Side-chain recognition between a nanobody and a DUF7718 protein

The target is a DUF7718 domain-containing protein from Halobacteria: MTDYEVTPPPERLADRVQLRTAFSTERGEVTKFMIQLEYWLDGDWHEVVRYDHDRDAPGGHDVTEEGVHRDVYRDGEKYDTEEVSPPIPANEAFDHAEEDLRENIERLIKRFEKWHGVKDRSDP

The starting binder is a nanobody (VHH) of 116 residues: QLQLVESGGGLVQAGGSLRLSCTASGSALYMGWFRQGPGKEREFVAVIDLFFGNTYYVDSVKGRFTISRDNAKNTLYLQMNSLKSEDTAVYYCAAAEGLASLDYYWGKGTRVTVSS

Modelled complex:
């Protein structure tokens, strides 16, 4: 029986940007995952976007039925949900979410900074 | 095409430490270590996302093994501390463009033997 949950510490990607990732497996198949981009704003880390899958949670997203979605945060709240893929297997969904973030991370950060009035004029 | 060369394996007593190295001839999005013990299937040990820097470990090595990289030398390391006899295996460096995908490039392996 190889059910595990992997939750590494957040990875600092840049001065104000970090990434949280977690996943769980059951018999080699991803059953839950979370990928969350965060931005340091006003003394705390704030969600920028989140991808998740939780087959076992009531009301949780199931990428095999719903596809991969990017939950978008603004002002500390879920602001929008953007479609990333049609329904696909969970292992493919994790890799697809990672790819989507790699391809869009600069744009997502710039949009977040624009929304919150953040720019290269950061406070020391 | 992508070439992976491991080094650093050897004989070590239980409780000891060893550092494995893997040099890659090119780039990948993920690199990591898998191992194959006697009579067992190859199993995941540790992986690093080379774009984002996240690290992932199998539970049996958490707190004992540390994966890291030297980007300038395109080299991946696995620091193995508090070694146990069940860590005895051939350790393979692996590289991929997807973490959950099965399309990995593999090194030839380096043998680690932990004696009690």
């Amino acid at each position: 029986m190889t059910d595990y949950e992997v939750t590494p510490p957040p990875e600092r990607l840049a001065d104000r940007v970090q990434l949280r990732t977690a996943f769980s497996t059951e018999r080699g198949e991803v059953t839950k995952f979370m990928i969350q981009l965060e931005y340091w704003l006003d003394g705390d880390w704030h969600e920028v976007v989140r991808y998740d899958h939780d087959r076992d949670a009531p009301g949780g997203h199931d990428v095999t039925e719903e596809g991969v979605h990017r939950d978008v945060y603004r002002d500390g709240e879920k602001y929008d949900t953007e479609e990333v893929s049609p329904p696909i297997p969970a292992n493919e969904a994790f890799d697809h979410a990672e790819e989507d973030l790699r391809e869009n991370i600069e744009r997502l950060i710039k949009r977040f900074e624009k929304w919150h009035g953040v720019k290269d004029r950061s406070d020391p | 095409q992508l070439q992976l060369v491991e080094s650093g394996g050897g004989l070590v007593q239980a409780g000891g430490s060893l550092r494995l190295s893997c040099t890659a001839s090119g780039s990948a999005l993920y690199m990591g270590w898998f191992r194959q013990g006697p009579g067992k299937e190859r199993e995941f040990v540790a992986v690093i996302d080379l774009f984002f820097g996240n690290t992932y470990y199998v539970d049996s090595v958490k707190g004992r093994f540390t994966i890291s990289r030297d980007n300038a030398k395109n080299t991946l390391y696995l620091q193995m501390n508090s070694l146990k006899s069940e860590d005895t295996a051939v350790y393979y460096c692996a590289a991929a463009e997807g973490l959950a995908s099965l399309d990995y490039y593999w090194g030839k392996g380096t043998r680690v033997t932990v004696s009690s």

The site on the target combines strands and helices. The strands supply mostly apolar and aromatic side chains, including Tyr4, Val6, Leu13, Leu19, Phe23 and Val30, along with Glu11, Thr21 and Thr25; Pro8 lies in a loop. The helical part mixes apolar Phe94, Leu101 and Ile105 with polar Asn91, acidic Glu92, Asp95 and Glu98, and basic Arg102.

All structures here, and all verdicts on whether a mutation strengthens, weakens or preserves binding, are computed rather than measured. Each trial modifies the best design so far, called the reference, and is compared with it. Residues are numbered sequentially along each chain, not by an antibody scheme.

Trial 1. The p.Phe51Ile variant is expected to show weaker binding than the reference, here the starting design. A branched aliphatic side chain replaces an aromatic ring in the binder's CDR2 loop. Neither design can be placed reliably on the target, so no particular contact accounts for the loss.

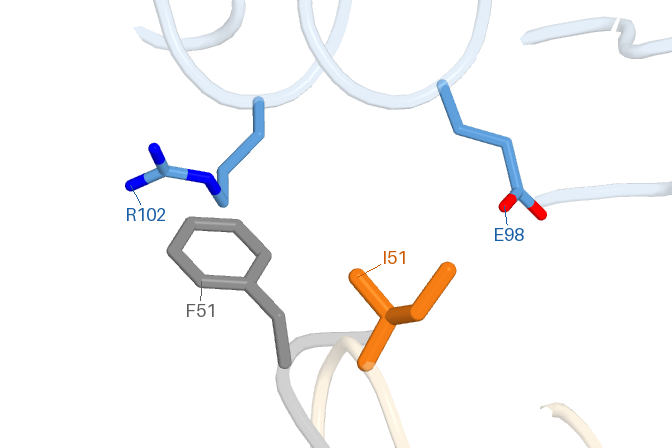
The p.Phe51Ile mutation, with the old side chain in gray, the new one in orange, and target Glu98 and Arg102 in blue. Throughout, dashed lines are the polar contacts of just the one model drawn; a bond that most other predictions lack is treated as absent in the text.

Trial 2. Compared with the reference, p.Gly53Asn produces looser predicted binding. It adds an amide and reduces backbone freedom in the same loop, but the binding geometry remains too uncertain to supply a cause.

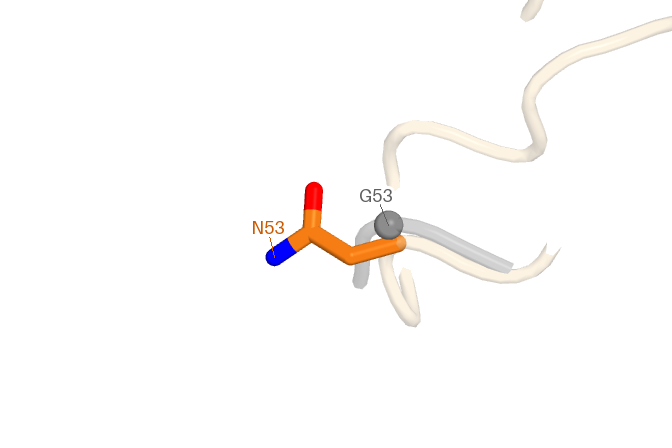
The p.Gly53Asn mutation, with the old binder laid onto the new pose and no target residue near enough to draw.

Trial 3. The prediction for p.Leu29Glu/p.Thr55Ile is impaired binding. One mutation puts a charge in CDR1, and the other removes a hydroxyl from CDR2. Their effects cannot be separated, and there is still no dependable complex to inspect.

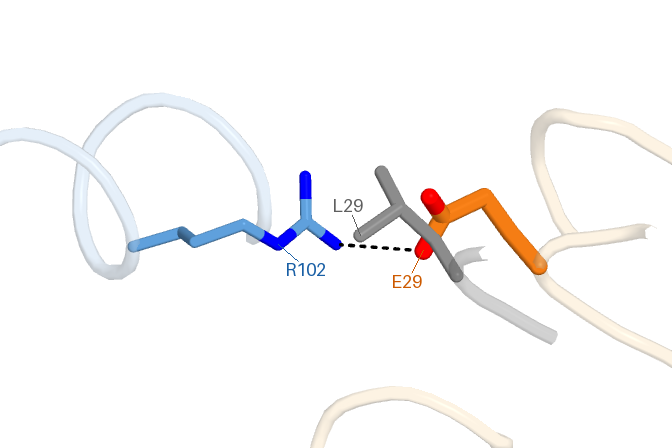
The p.Leu29Glu mutation beside target Arg102.

Trial 4. The binder with p.Phe52Leu is predicted to underperform the reference. The position stays hydrophobic but loses its ring, which hints that size or shape matters, although the contacts are unresolved both before and after.

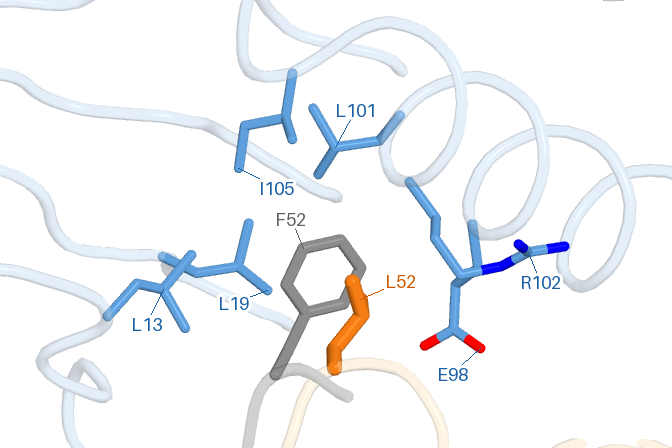
The p.Phe52Leu mutation among target Leu13, Leu19, Glu98, Leu101, Arg102 and Ile105.

Trial 5. The p.Gly53Lys mutation is computed to be detrimental to binding. With this long, positively charged side chain, the binder still has no well-defined placement that could explain the result. The starting design remains the reference.

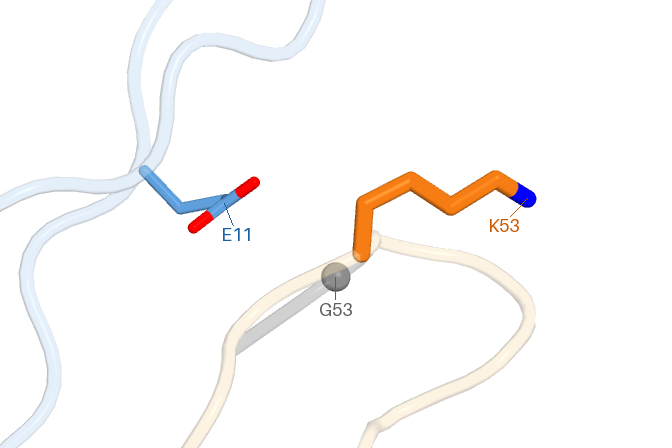
The p.Gly53Lys mutation near target Glu11.

Trial 6. The p.Asn54Thr mutation is predicted to render the binder far more potent at binding. A well-defined complex now emerges, in which binder Thr54 rests against target Pro8. Threonine's methyl group plausibly suits the apolar proline ring better than an amide does, and its branching may also steady CDR2. This variant becomes the reference.

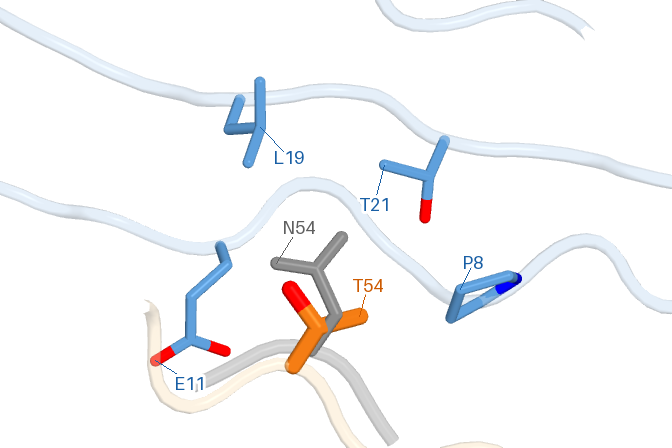
The p.Asn54Thr mutation with target Pro8, Glu11, Leu19 and Thr21.

Trial 7. The p.Ala100Phe variant is expected to show much stronger binding than the reference. In the binder's CDR3, Ala100 touches target Asn91 and Phe94 and makes backbone hydrogen bonds to Asn91 and Asp95. Phenylalanine keeps these, apart from the hydrogen bond to Asn91, and extends to target Phe23 and Val30. Elsewhere, binder Phe52 gains contact with target Glu98, while binder Ser101 loses its backbone hydrogen bond to target Asp95. Burying a ring between strand and helix probably outweighs the lost bonds. The mutation is carried forward.

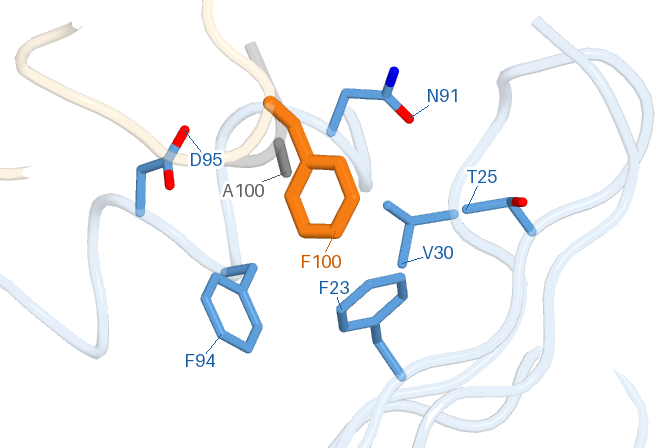
The p.Ala100Phe mutation among target Phe23, Thr25, Val30, Asn91, Phe94 and Asp95.

Trial 8. Compared with the reference, p.Phe52Tyr produces far looser predicted binding. Binder Phe52 nestles among target Leu13, Leu19, Glu98, Leu101 and Arg102. With tyrosine the binder docks differently, and the new ring lies against target Arg12, Trp40 and Trp45, with a hydrogen bond to Asp15. The leucine-rich patch presumably accommodates a hydroxyl poorly, since burying one without a partner is costly.

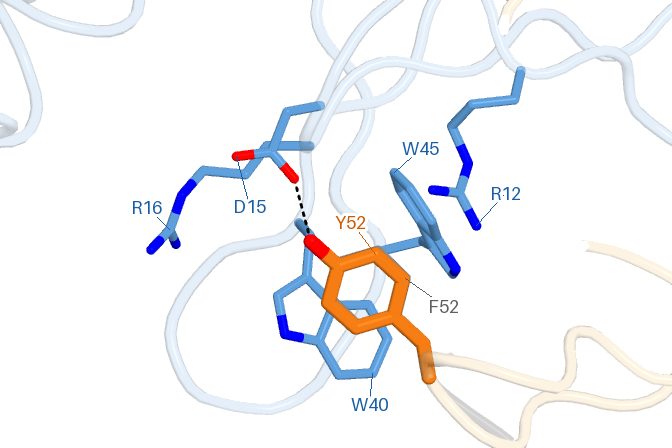
The p.Phe52Tyr mutation, with the old binder laid onto the new pose, near target Arg12, Asp15, Arg16, Trp40 and Trp45.

Trial 9. The prediction for p.Asp49Asn/p.Leu102Gly is improved binding. Binder Asp49 holds a negative charge close to target Glu98, whereas the similarly sized, neutral asparagine forms a hydrogen bond with it. Binder position 102 makes no lasting target contact as either residue. Binder Phe100 now also reaches target Thr25, and binder Ser101 meets target Glu92 and recovers its backbone bond to Asp95, though binder Tyr30 loses a hydrogen bond to target Glu98. Relief of repulsion is an attractive explanation, but the glycine could contribute by letting CDR3 settle differently. Both mutations enter the reference.

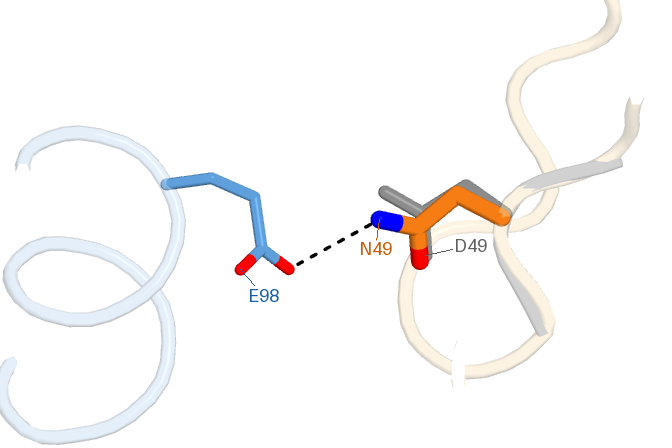
The p.Asp49Asn mutation beside target Glu98.

Trial 10. The binder with p.Gly53Asn, now made in the current background, is predicted to roughly match the reference. Glycine and asparagine alike only graze target Glu11, so the amide seems to have little to engage. The contrast with trial 2 shows that a mutation's effect can depend on the surrounding sequence. Gly53 is retained.

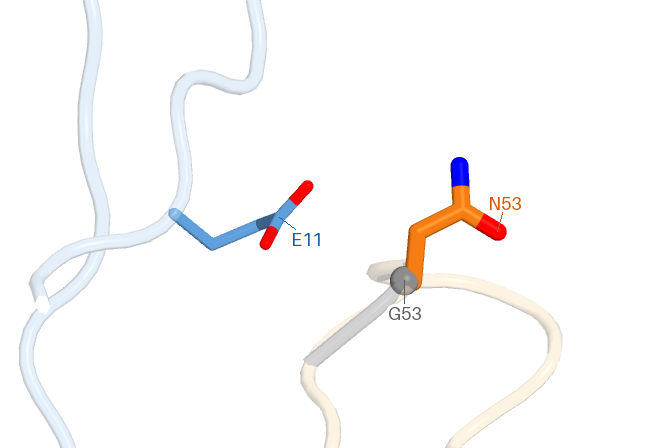
The p.Gly53Asn mutation near target Glu11.

Trial 11. The reversion p.Phe100Ala is computed to be detrimental to binding. Alanine regains the backbone hydrogen bond to target Asn91, which binder Ser101 now also touches, but gives up target Phe23, Thr25 and Val30. As in trial 7, reaching the strands appears to be worth more than that bond.

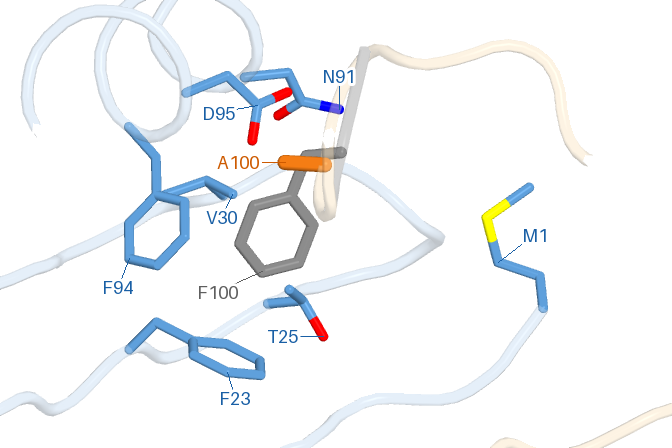
The p.Phe100Ala mutation with target residues including Phe23, Thr25, Val30, Asn91 and Phe94.

Trial 12. The pair p.Phe52Val/p.Phe100Asn is predicted to render the binder far less potent at binding. It removes both the ring lying on the target's leucines and the ring spanning target Phe23 and Phe94, and the binder no longer has a reliable placement. Lost hydrophobic packing is the likely cause, though each mutation's share is unknown.

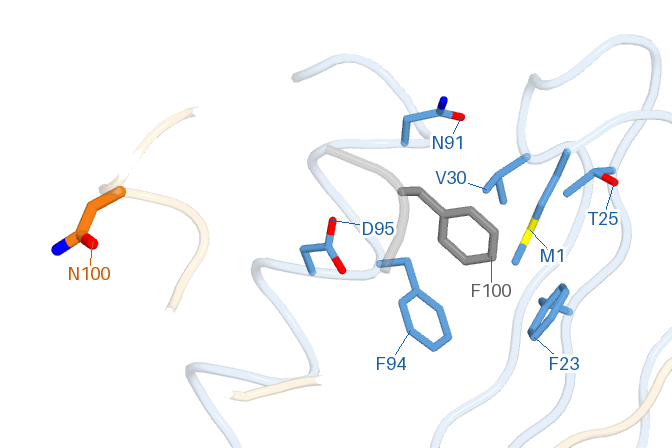
The p.Phe100Asn mutation, with the variant laid onto the earlier design's pose, near target Phe23, Thr25, Val30, Asn91 and Phe94.

Trial 13. The p.Phe52Arg/p.Gly53Pro variant is expected to show much weaker binding than the reference. Binder Arg52 still lies along target Leu13 and Leu19 and forms a salt bridge with Glu98, but loses target Leu101 and Arg102. Binder Pro53 presses against target Glu11, which glycine only brushed. The salt bridge may fail to repay the cost of placing a charge among leucines, or proline may strain the loop; the trial does not distinguish these.

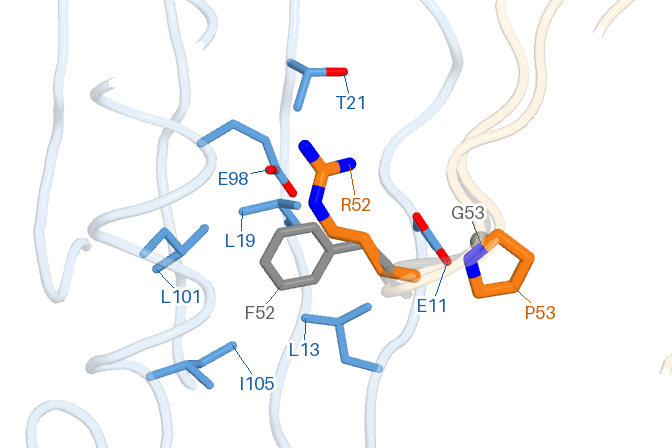
The p.Phe52Arg/p.Gly53Pro mutations with target residues including Glu11, Leu13, Leu19, Glu98 and Leu101.

Trial 14. Compared with the reference, p.Tyr56Thr produces looser predicted binding. Binder Tyr56, at the far end of the CDR2 region, covers target Val6, Pro8, Thr21 and Phe23 and hydrogen-bonds to Thr21. Threonine keeps only Val6 and Phe23, apparently being too short to span the surface or deliver its own hydroxyl. A new contact between binder Thr54 and target Glu11 does not make up the difference.

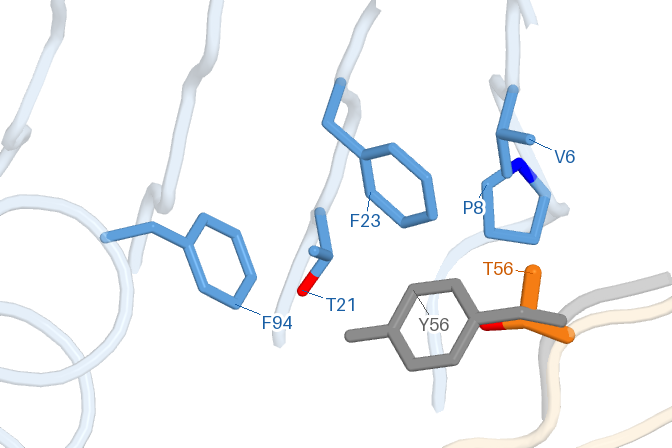
The p.Tyr56Thr mutation with target Val6, Pro8, Thr21, Phe23 and Phe94.

Trial 15. The prediction for p.Gly53His is essentially unaltered binding. Like glycine and asparagine, histidine makes only glancing contact with target Glu11, consistent with a position at the rim of the interface. The reference is unchanged.

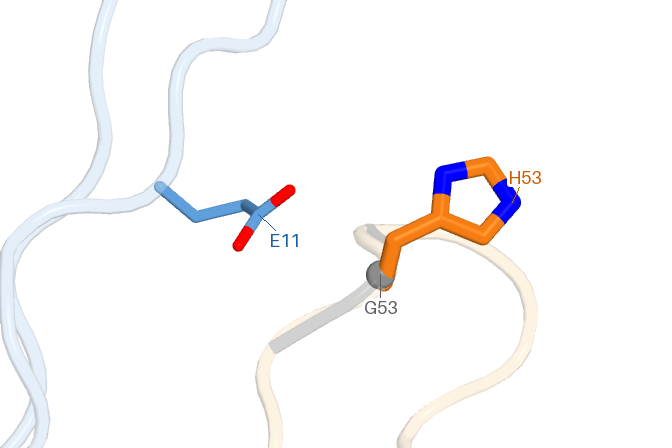
The p.Gly53His mutation near target Glu11.

Trial 16. The binder with p.Phe51Tyr/p.Phe100Tyr is predicted to underperform the reference by a wide margin. Binder residue 51 still leans on target Arg102, and residue 100 keeps all its partners, so local contacts do not explain the drop. Farther away, binder Thr54 gains target Glu11, while target Tyr4 loses its backbone hydrogen bond with binder Phe44 and its contact with binder Val58. One or both added hydroxyls may shift the binder enough to loosen that edge.

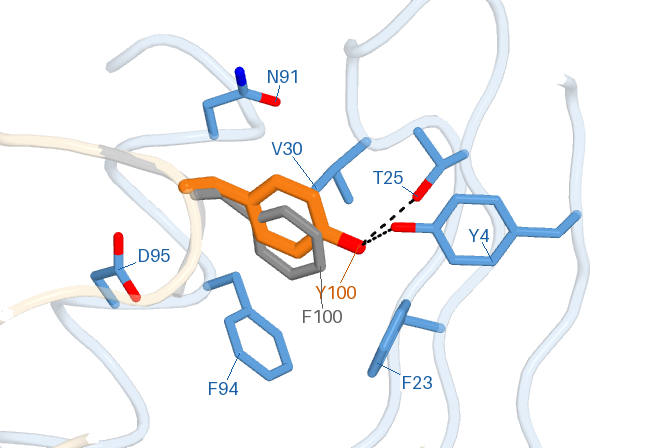
The p.Phe100Tyr mutation with target Tyr4, Phe23, Thr25, Val30, Asn91, Phe94 and Asp95.

Trial 17. The pair p.Phe100His/p.Ser101Phe is computed to be detrimental to binding. Binder His100 loses target Thr25 but adds a backbone hydrogen bond to Asn91. Binder Phe101 keeps the contact with target Glu92 and the backbone bond to Asp95, but lacks serine's side-chain hydrogen bond to that aspartate. The smaller, more polar ring at 100, the missing hydroxyl at 101, or both could be responsible.

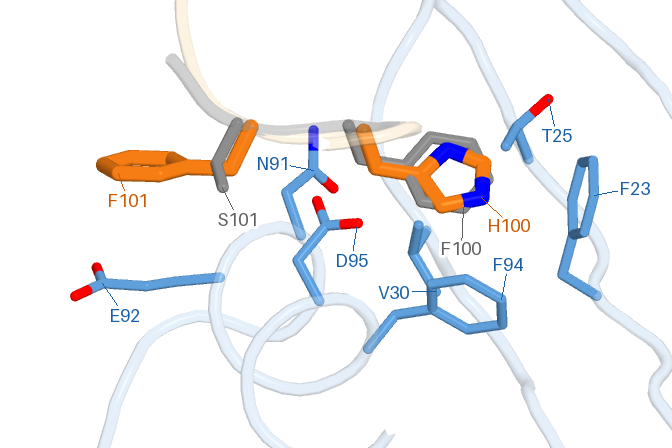
The p.Phe100His/p.Ser101Phe mutations with target Phe23, Thr25, Val30, Asn91, Glu92, Phe94 and Asp95.

Trial 18. The p.Phe100Val mutation is predicted to render the binder less potent at binding. Valine retains target Val30, Asn91 and Phe94 and the backbone bond to Asp95, but falls short of Phe23 and Thr25. Hydrophobic character seems insufficient here without the reach of a ring.

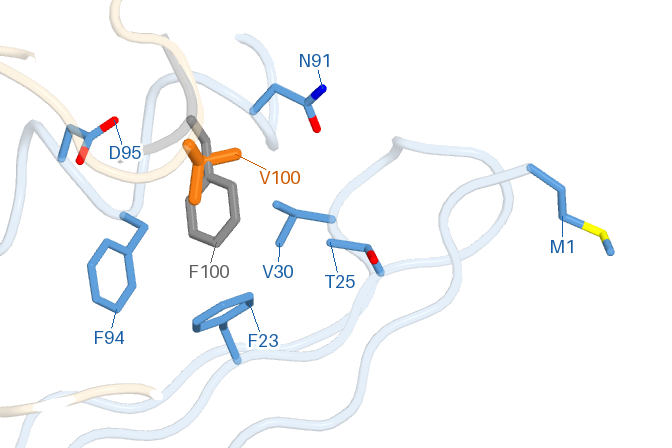
The p.Phe100Val mutation with target residues including Phe23, Thr25, Val30, Asn91 and Phe94.

The best design of the series is the reference set in trial 9, carrying p.Asp49Asn/p.Asn54Thr/p.Ala100Phe/p.Leu102Gly. Its interface is modelled with confidence, and its predicted binding is far better than that of the start.

Its sequence is: QLQLVESGGGLVQAGGSLRLSCTASGSALYMGWFRQGPGKEREFVAVINLFFGTTYYVDSVKGRFTISRDNAKNTLYLQMNSLKSEDTAVYYCAAAEGLFSGDYYWGKGTRVTVSS

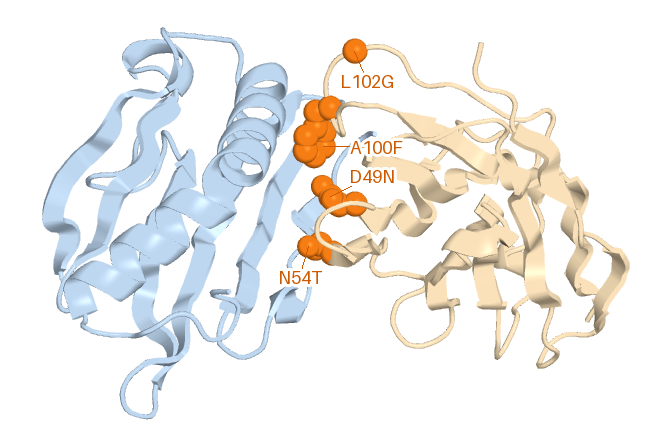
The whole final complex, with the target in pale blue, the binder in pale orange and the side chains that differ from the start as orange spheres.

Against this target, the predictions favor aromatic anchors bordered by neutral hydrogen-bonding groups. Binder Phe52 covers the patch formed by target Leu13, Leu19 and Leu101. Binder Phe100 bridges from target Phe23, Thr25 and Val30 to Asn91 and Phe94, and binder Tyr56 lies across the strands, bonded to target Thr21. Threonine is strongly preferred to asparagine at binder position 54.

Along the acidic helical face, the favored design offers binder Asn49 to target Glu98, a choice tested only together with binder Gly102. It meets target Asp95 with the backbone of binder residues 99 to 101 and the Ser101 hydroxyl. Apolar residues complete the interface: binder Leu99 on target Phe23 and Phe94, binder Leu29 and Phe51 on target Arg102, and binder Phe44 and Val58 on target Tyr4.

The predictions disfavor smaller side chains at binder positions 52, 56 and 100, a ring hydroxyl at 52, and tyrosines at 51 and 100 together. Paired mutations suggest, less firmly, avoiding a charge at 52 or an acid facing target Glu98. Binder position 53 gains nothing from the replacements tried and can remain glycine.